Engineer: The target is the cyclic di-GMP phosphodiesterase response regulator RpfG from a Thermoflexales bacterium: MVDPISPSSQVQARILIVDDHPNTGFTLARILEGIRPPVEILIALNGQEALASVGAGVDILIVDYLMPDMTGLELIEQLRALPIRRPARTILISAHYSAELVELSQRVQVDDYLVKPVYPKQIRGLVEGVLCDLQSGKVKVATNESPADQGPSELNDAALEQIDVHEE

The starting design is an 85-residue minibinder: GLTEKQREFLEDLIENNFDTLYLQLLEEIEDGEPPGEIFFEFIEKYMEGIISKEELEEFKKELLDAIGDREKAKEVLRKFVEKYQ

Modelled complex:
Amino acid sequence: MVDPISPSSQVQARILIVDDHPNTGFTLARILEGIRPPVEILIALNGQEALASVGAGVDILIVDYLMPDMTGLELIEQLRALPIRRPARTILISAHYSAELVELSQRVQVDDYLVKPVYPKQIRGLVEGVLCDLQSGKVKVATNESPADQGPSELNDAALEQIDVHEE
Amino acid sequence: GLTEKQREFLEDLIENNFDTLYLQLLEEIEDGEPPGEIFFEFIEKYMEGIISKEELEEFKKELLDAIGDREKAKEVLRKFVEKYQ
């Protein structure tokens, strides 16, 4: 019996996978399933489903370039036009290498351009890197909370200096 | 035989996802893990009620015997699915 996850484990990131081939989302989800800390994976079969699924935003977008309703680049641009938080990482997947597509991806500021087949170690490594970066960034919001015995205090100039991240 | 939906899912698996699953299978072997945990789960799911346990085990053996040649392994899968169309 395998019990890999405590029920109380907190999901650390939301990943949206967009590909019109139904097995691709399941395949990537299964490859990513063992990653720690745990992730939530959403799967959409086209750009319109992806737009409907994002809610307040996702941390990682993995999107295929060719889809029946729009390209992956068009989806990325439409997501950025929404009043939601931008993904920390955007990964474009394409069936074929194209120097033109690489250039378009750079202009749209896609973080990664991968040519199929997707290598499991590569995609796991990219996702793990994002989780590490998110962990480092979240400490910045909590800088008003010193673990020291500070007063409840009032805002002071020193508190403003503590905005930046420290690891735990 | 296979329903139209089962056939569509298996064809999509062969044409669009086999290469990634093959790489996962090789990674499992390299790491000393039981090979094909993800891959064979898809086959079991999509062919439930169509193949026997004995047929599935025979397929697993044939696929793993061909594992050193990606195109041969892909053809093993293709021929297996074609038997039930």

Where do they meet?

Analyst: Binder helices 1 and 2 cover the target's stretch from His21 to Ile31, and helix 1 also reaches the loop and helix spanning target Pro117 to Arg124. All structures and binding outcomes here are computed, with no affinity measurements behind them.

Engineer: What do D12P, E41L and F42D do?

Analyst: They are predicted to weaken binding greatly. Originally, Asp12 hydrogen-bonds to target His21 and Asn23, Glu41 pairs with target Arg30, and Phe42 rests against target Phe26 and Thr27. The variant cannot be placed reliably. Proline may distort helix 1, while the other mutations remove a complementary charge and a hydrophobic surface.

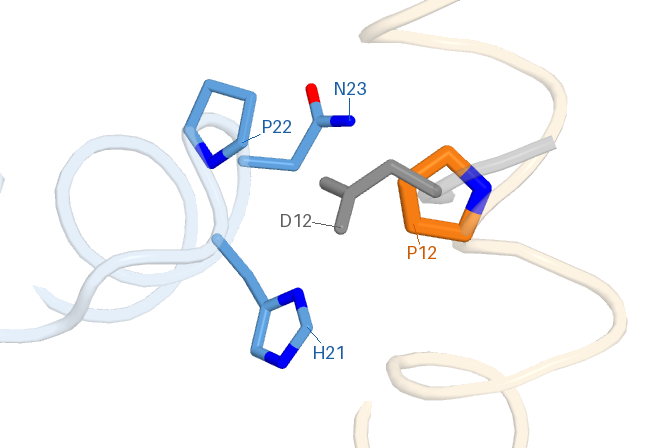
D12P is overlaid on the earlier pose, with the old side chain gray, the new one orange, and target His21, Pro22 and Asn23 blue. In every panel, a dashed line is a polar contact in that particular model; the text goes by what most predictions agree on, which may be fewer bonds.

Engineer: How about N16L, N17Y and Q24W?

Analyst: That combination is predicted to be very damaging. In the starting design, Asn16 touches target His21, Asn17 hydrogen-bonds to target Thr24, and Gln24 to target Arg124. No dependable pose emerges, but the bulky aromatics plausibly fit these polar sites poorly.

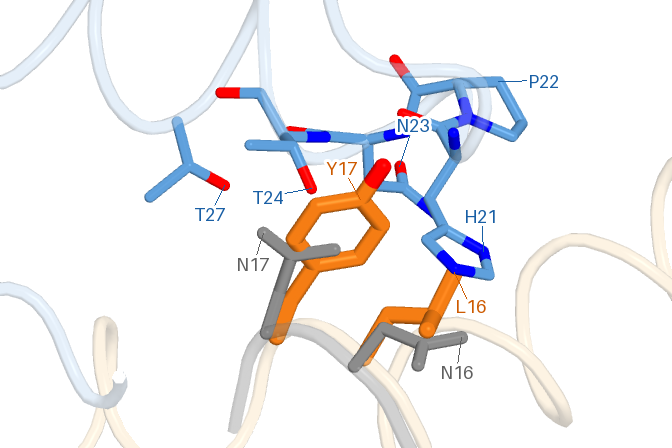
N17Y and N16L are overlaid on the earlier pose near target His21, Asn23 and Thr24.

Engineer: And F9I with I38A?

Analyst: Binding is predicted to weaken sharply. Phe9 bonds to target Asn23 through its own backbone, while Ile38 lies against target Arg30 and Ile31. The new contacts are uncertain, though alanine probably leaves that helix face underfilled.

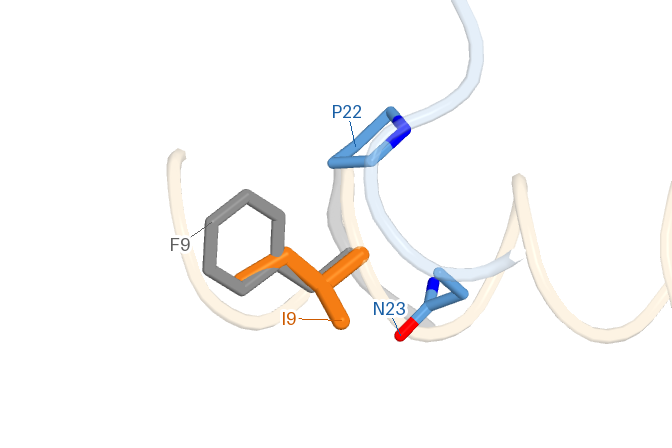
F9I is superimposed on the earlier pose beside target Pro22 and Asn23.

Engineer: What happens with F9M, N17D and F42L?

Analyst: Together they are predicted to strengthen binding, and this design becomes the current lead. Met9 keeps the backbone bond and adds contact with target Pro22, perhaps through its flexibility. Asp17 retains hydrogen bonds to target Thr24, including its backbone, and a negative charge may suit the start of that target helix. Leu42 holds target Phe26 but loses Thr27, and binder Asp12 loses its packing against target Asn23. No single mutation can take the credit.

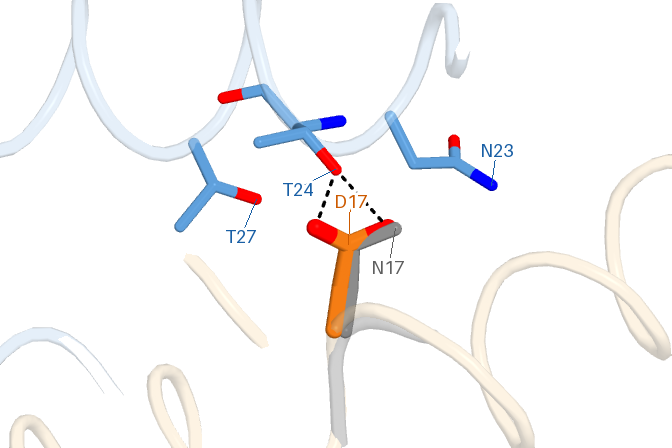
N17D appears near target Asn23, Thr24 and Thr27, with the old binder laid onto the new pose.

Engineer: What about L21I and L42M on that lead?

Analyst: The pair is predicted to be highly damaging. Leu21 contacts target Thr27, and Leu42 target Phe26. Both replacements remain hydrophobic, suggesting that shape matters, although there is no trustworthy pose to show how.

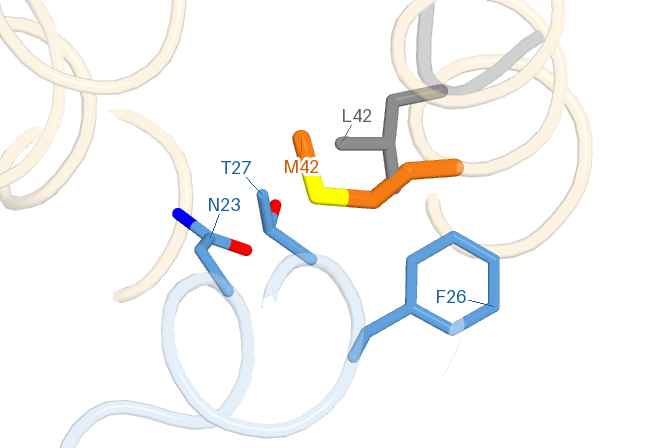
L42M is shown with target Asn23, Phe26 and Thr27.

Engineer: And L21S with I38V?

Analyst: These are predicted to weaken binding. Ser21 only grazes target Thr27, and Val38 keeps target Arg30 but loses Ile31. Binder Asp12 and Asn16 gain contacts, but hydrogen bonds from Asp17 to target Thr24's side chain and from Gln24 to target Arg124 disappear. Smaller side chains seem to loosen the central fit.

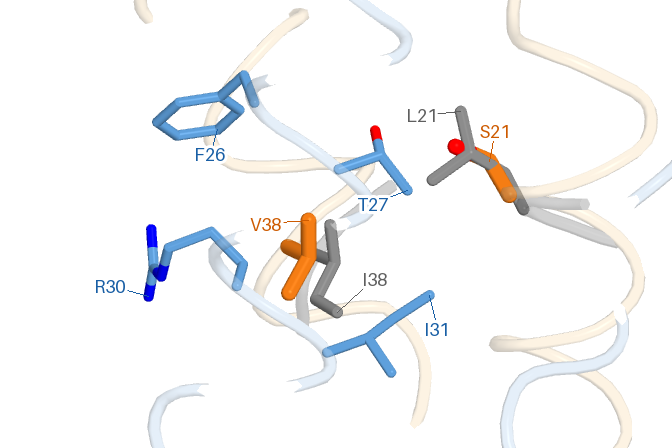
I38V and L21S are shown with target Phe26, Thr27, Arg30 and Ile31.

Engineer: How do M9L, L13N and D17H fare?

Analyst: They are predicted to weaken binding severely. In the current lead, all three positions contact target Asn23, with Asp17 also bonding to target Thr24. The variant's placement is unresolved. Histidine may disturb those bonds, and Asn13 offers less hydrophobic surface than leucine.

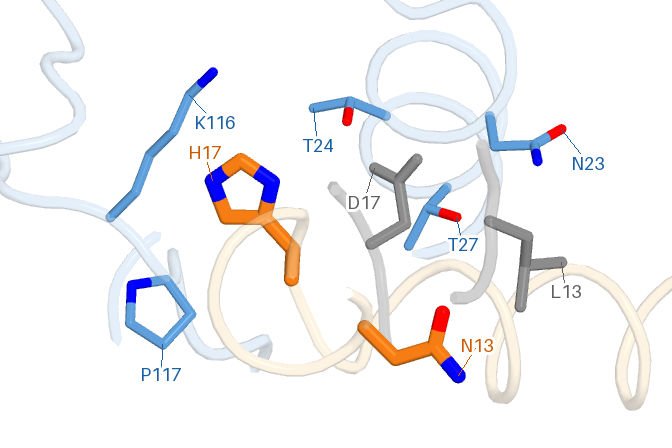
D17H and L13N appear near target Asn23, Thr24 and Pro117.

Engineer: What of E15I with I38A?

Analyst: This design is predicted to be very damaging to binding, and it has no reliable pose. Glu15 makes no lasting target contact, so losing Ile38's reach to target Ile31 is the more obvious suspect, though the mutations are not separated.

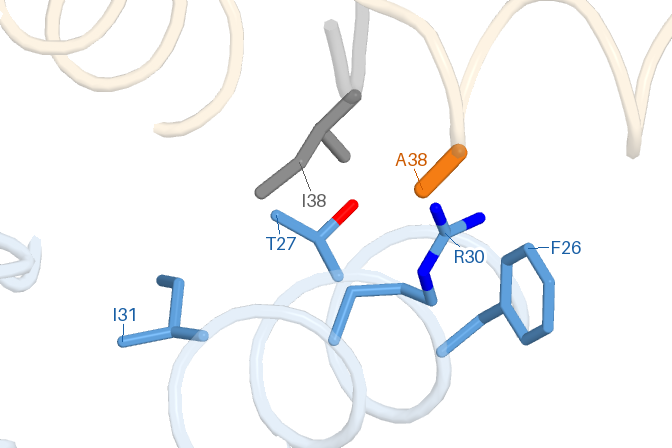
I38A is shown beside target Phe26, Thr27, Arg30 and Ile31.

Engineer: And E37Q, L42S and R70N?

Analyst: Binding is predicted to weaken greatly. Ser42 scarcely reaches target Phe26, where leucine sits snugly. Gln37 loses a marginal contact with target Arg30, and binder position 70 has no steady contact either way. Uncovering the aromatic ring is a plausible cause.

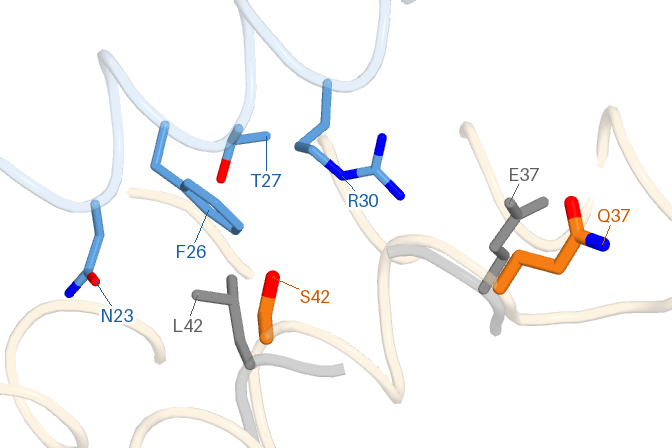
L42S and E37Q appear with target Phe26, Thr27 and Arg30.

Engineer: What do D12A, N16Q and E41L give?

Analyst: They are predicted to be strongly damaging. Alanine cannot reproduce Asp12's side-chain hydrogen bonds to target His21 and Asn23, nor leucine Glu41's salt bridge to target Arg30. Asn16 only brushes target His21 in the current lead. Without a credible new pose, blaming those polar losses remains an inference.

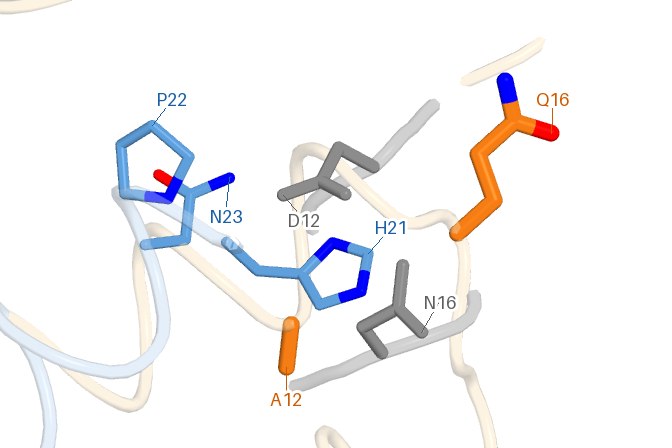
D12A and N16Q are overlaid on the earlier pose by target His21, Pro22 and Asn23.

Engineer: How about E15L and E27R?

Analyst: That pair is predicted to weaken binding substantially. Glu15 lacks a steady partner, but Glu27 lies against target Lys121 and forms a salt bridge with target Arg124. Arginine would probably be repelled there, though the variant's geometry is uncertain.

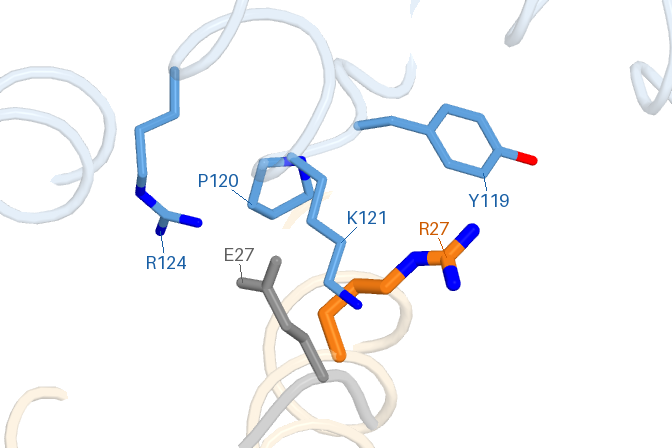
E27R is superimposed on the earlier pose near target Tyr119, Pro120, Lys121 and Arg124.

Engineer: And K53E with L63Y?

Analyst: These are predicted to be advantageous, and both join the current lead. They sit in binder helix 3, with no persistent target contact before or after, so the contacts do not explain the gain.

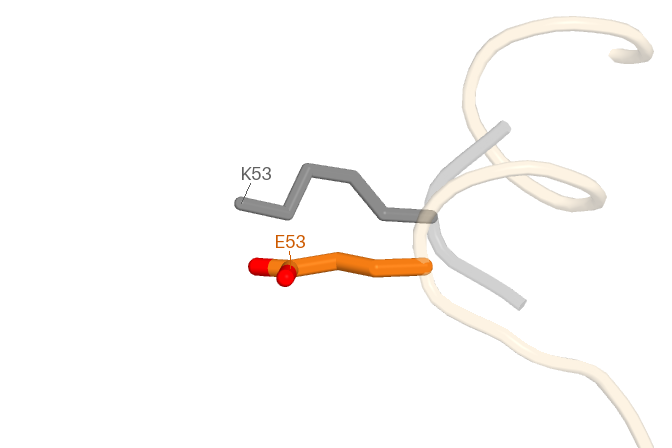
K53E is shown with no target residue close enough to draw.

Engineer: What follows from L21I and I38A?

Analyst: They are predicted to weaken binding sharply. Ile21 still meets target Thr27, but Ala38 keeps only target Arg30, losing Ile31. Gln24 also loses its bond to target Arg124, and Glu41 its contact with target Phe26. Every design shortening Ile38 fares worse, suggesting its bulk matters, although each carries another mutation.

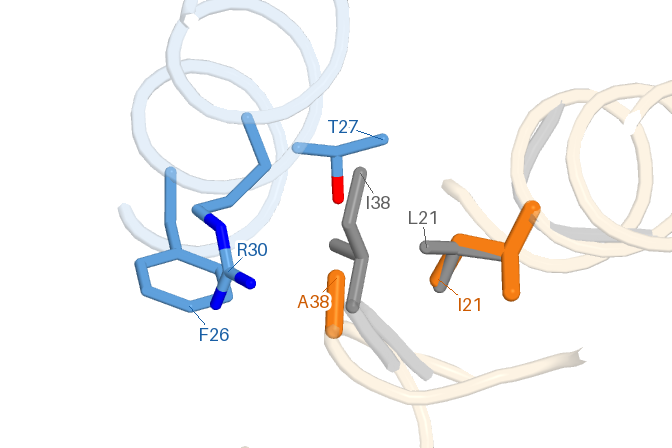
I38A and L21I appear by target Phe26, Thr27 and Arg30, with the old binder laid onto the new pose.

Engineer: What about L23F and E30N?

Analyst: This combination is predicted to be very damaging. Leu23 spans target Tyr119 and Pro120, whereas Phe23 meets only the tyrosine. Glu30 forms a salt bridge with target Lys121 in the current lead, which neutral Asn30 cannot keep. Glu41 also loses target Phe26. Both shape and charge may contribute.

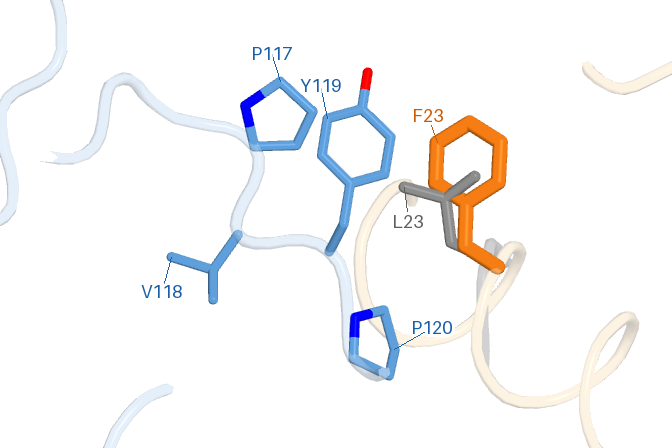
L23F is shown against target Pro117, Val118, Tyr119 and Pro120.

Engineer: And D12Y, Q24G and E41P?

Analyst: Binding is predicted to weaken severely. Tyr12 touches target His21 and Asn23 without the hydrogen bonds. Gly24 loses target Ile31 and Arg124, and Pro41 meets target Arg30 without a salt bridge. The binder shifts, with Met9 moving from target Pro22 to Phe26 and Thr20 gaining packing against target Val118 and Pro120. Glycine and proline may also destabilize the helices.

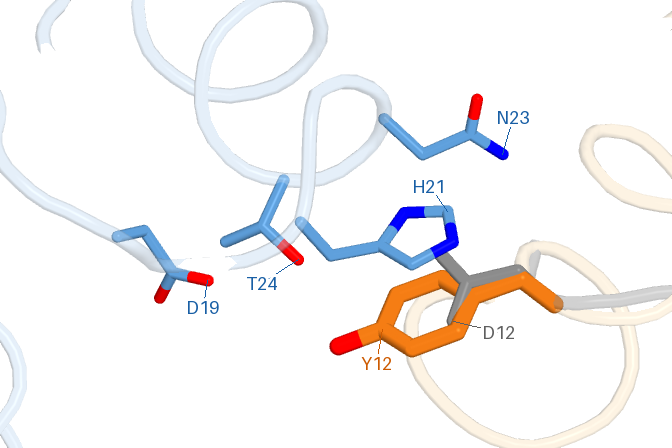
D12Y appears near target His21, Asn23 and Thr24, with the old binder laid onto the new pose.

Engineer: How do M9E, D17R and D19N turn out?

Analyst: They are predicted to be highly damaging. In the current lead, Met9 contacts target Pro22, Asp17 bonds to target Thr24, and Asp19 touches target Pro117. No convincing pose is found, but long, positive arginine seems ill suited to Asp17's compact hydrogen-bonding site.

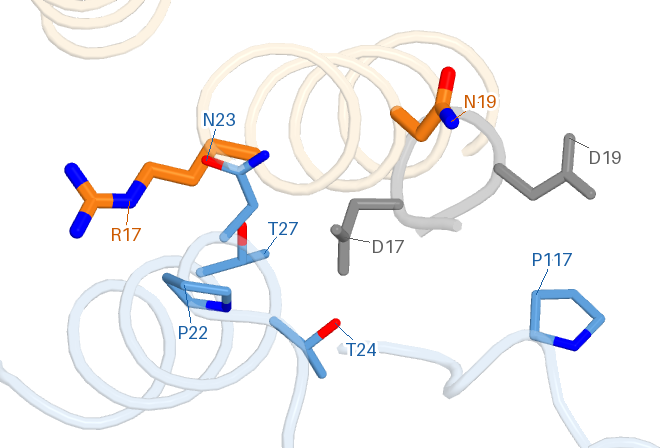
D17R and D19N are overlaid on the earlier pose near target Asn23, Thr24 and Pro117.

Engineer: Which design is best overall?

Analyst: The one carrying F9M, N17D, F42L, K53E and L63Y, which together are predicted to strengthen binding greatly over the start: GLTEKQREMLEDLIENDFDTLYLQLLEEIEDGEPPGEIFFELIEKYMEGIISEEELEEFKKEYLDAIGDREKAKEVLRKFVEKYQ

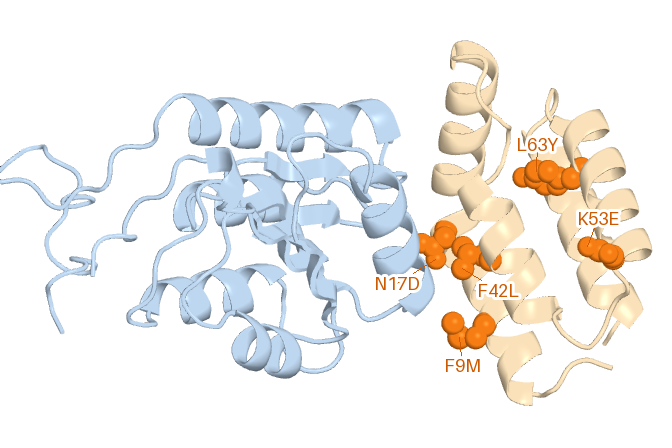
The final complex shows the target in pale blue and the binder in pale orange, with side chains that differ from the start as orange spheres.

Engineer: What does this target want from a binder?

Analyst: The predictions favor a hydrophobic center flanked by polar contacts, though no mutation is assessed alone. Binder Leu21, Ile38 and Leu42 cover target Phe26, Thr27, Arg30 and Ile31, while binder Leu23 fits target Tyr119 and Pro120.

Around target His21 to Thr24, they favor short hydrogen-bond acceptors, binder Asp12 and Asp17, supported by Met9 and Tyr46. Binder Glu27, Glu30 and Glu41 complement target Arg124, Lys121 and Arg30, respectively. Binder Gln24 and Thr20 add hydrogen bonds to target Arg124 and the Val118 backbone.

They disfavor designs that shrink or reshape the central hydrophobic side chains, remove or reverse those acidic charges, crowd binder positions 12 and 17, or put proline or glycine into the interface helices.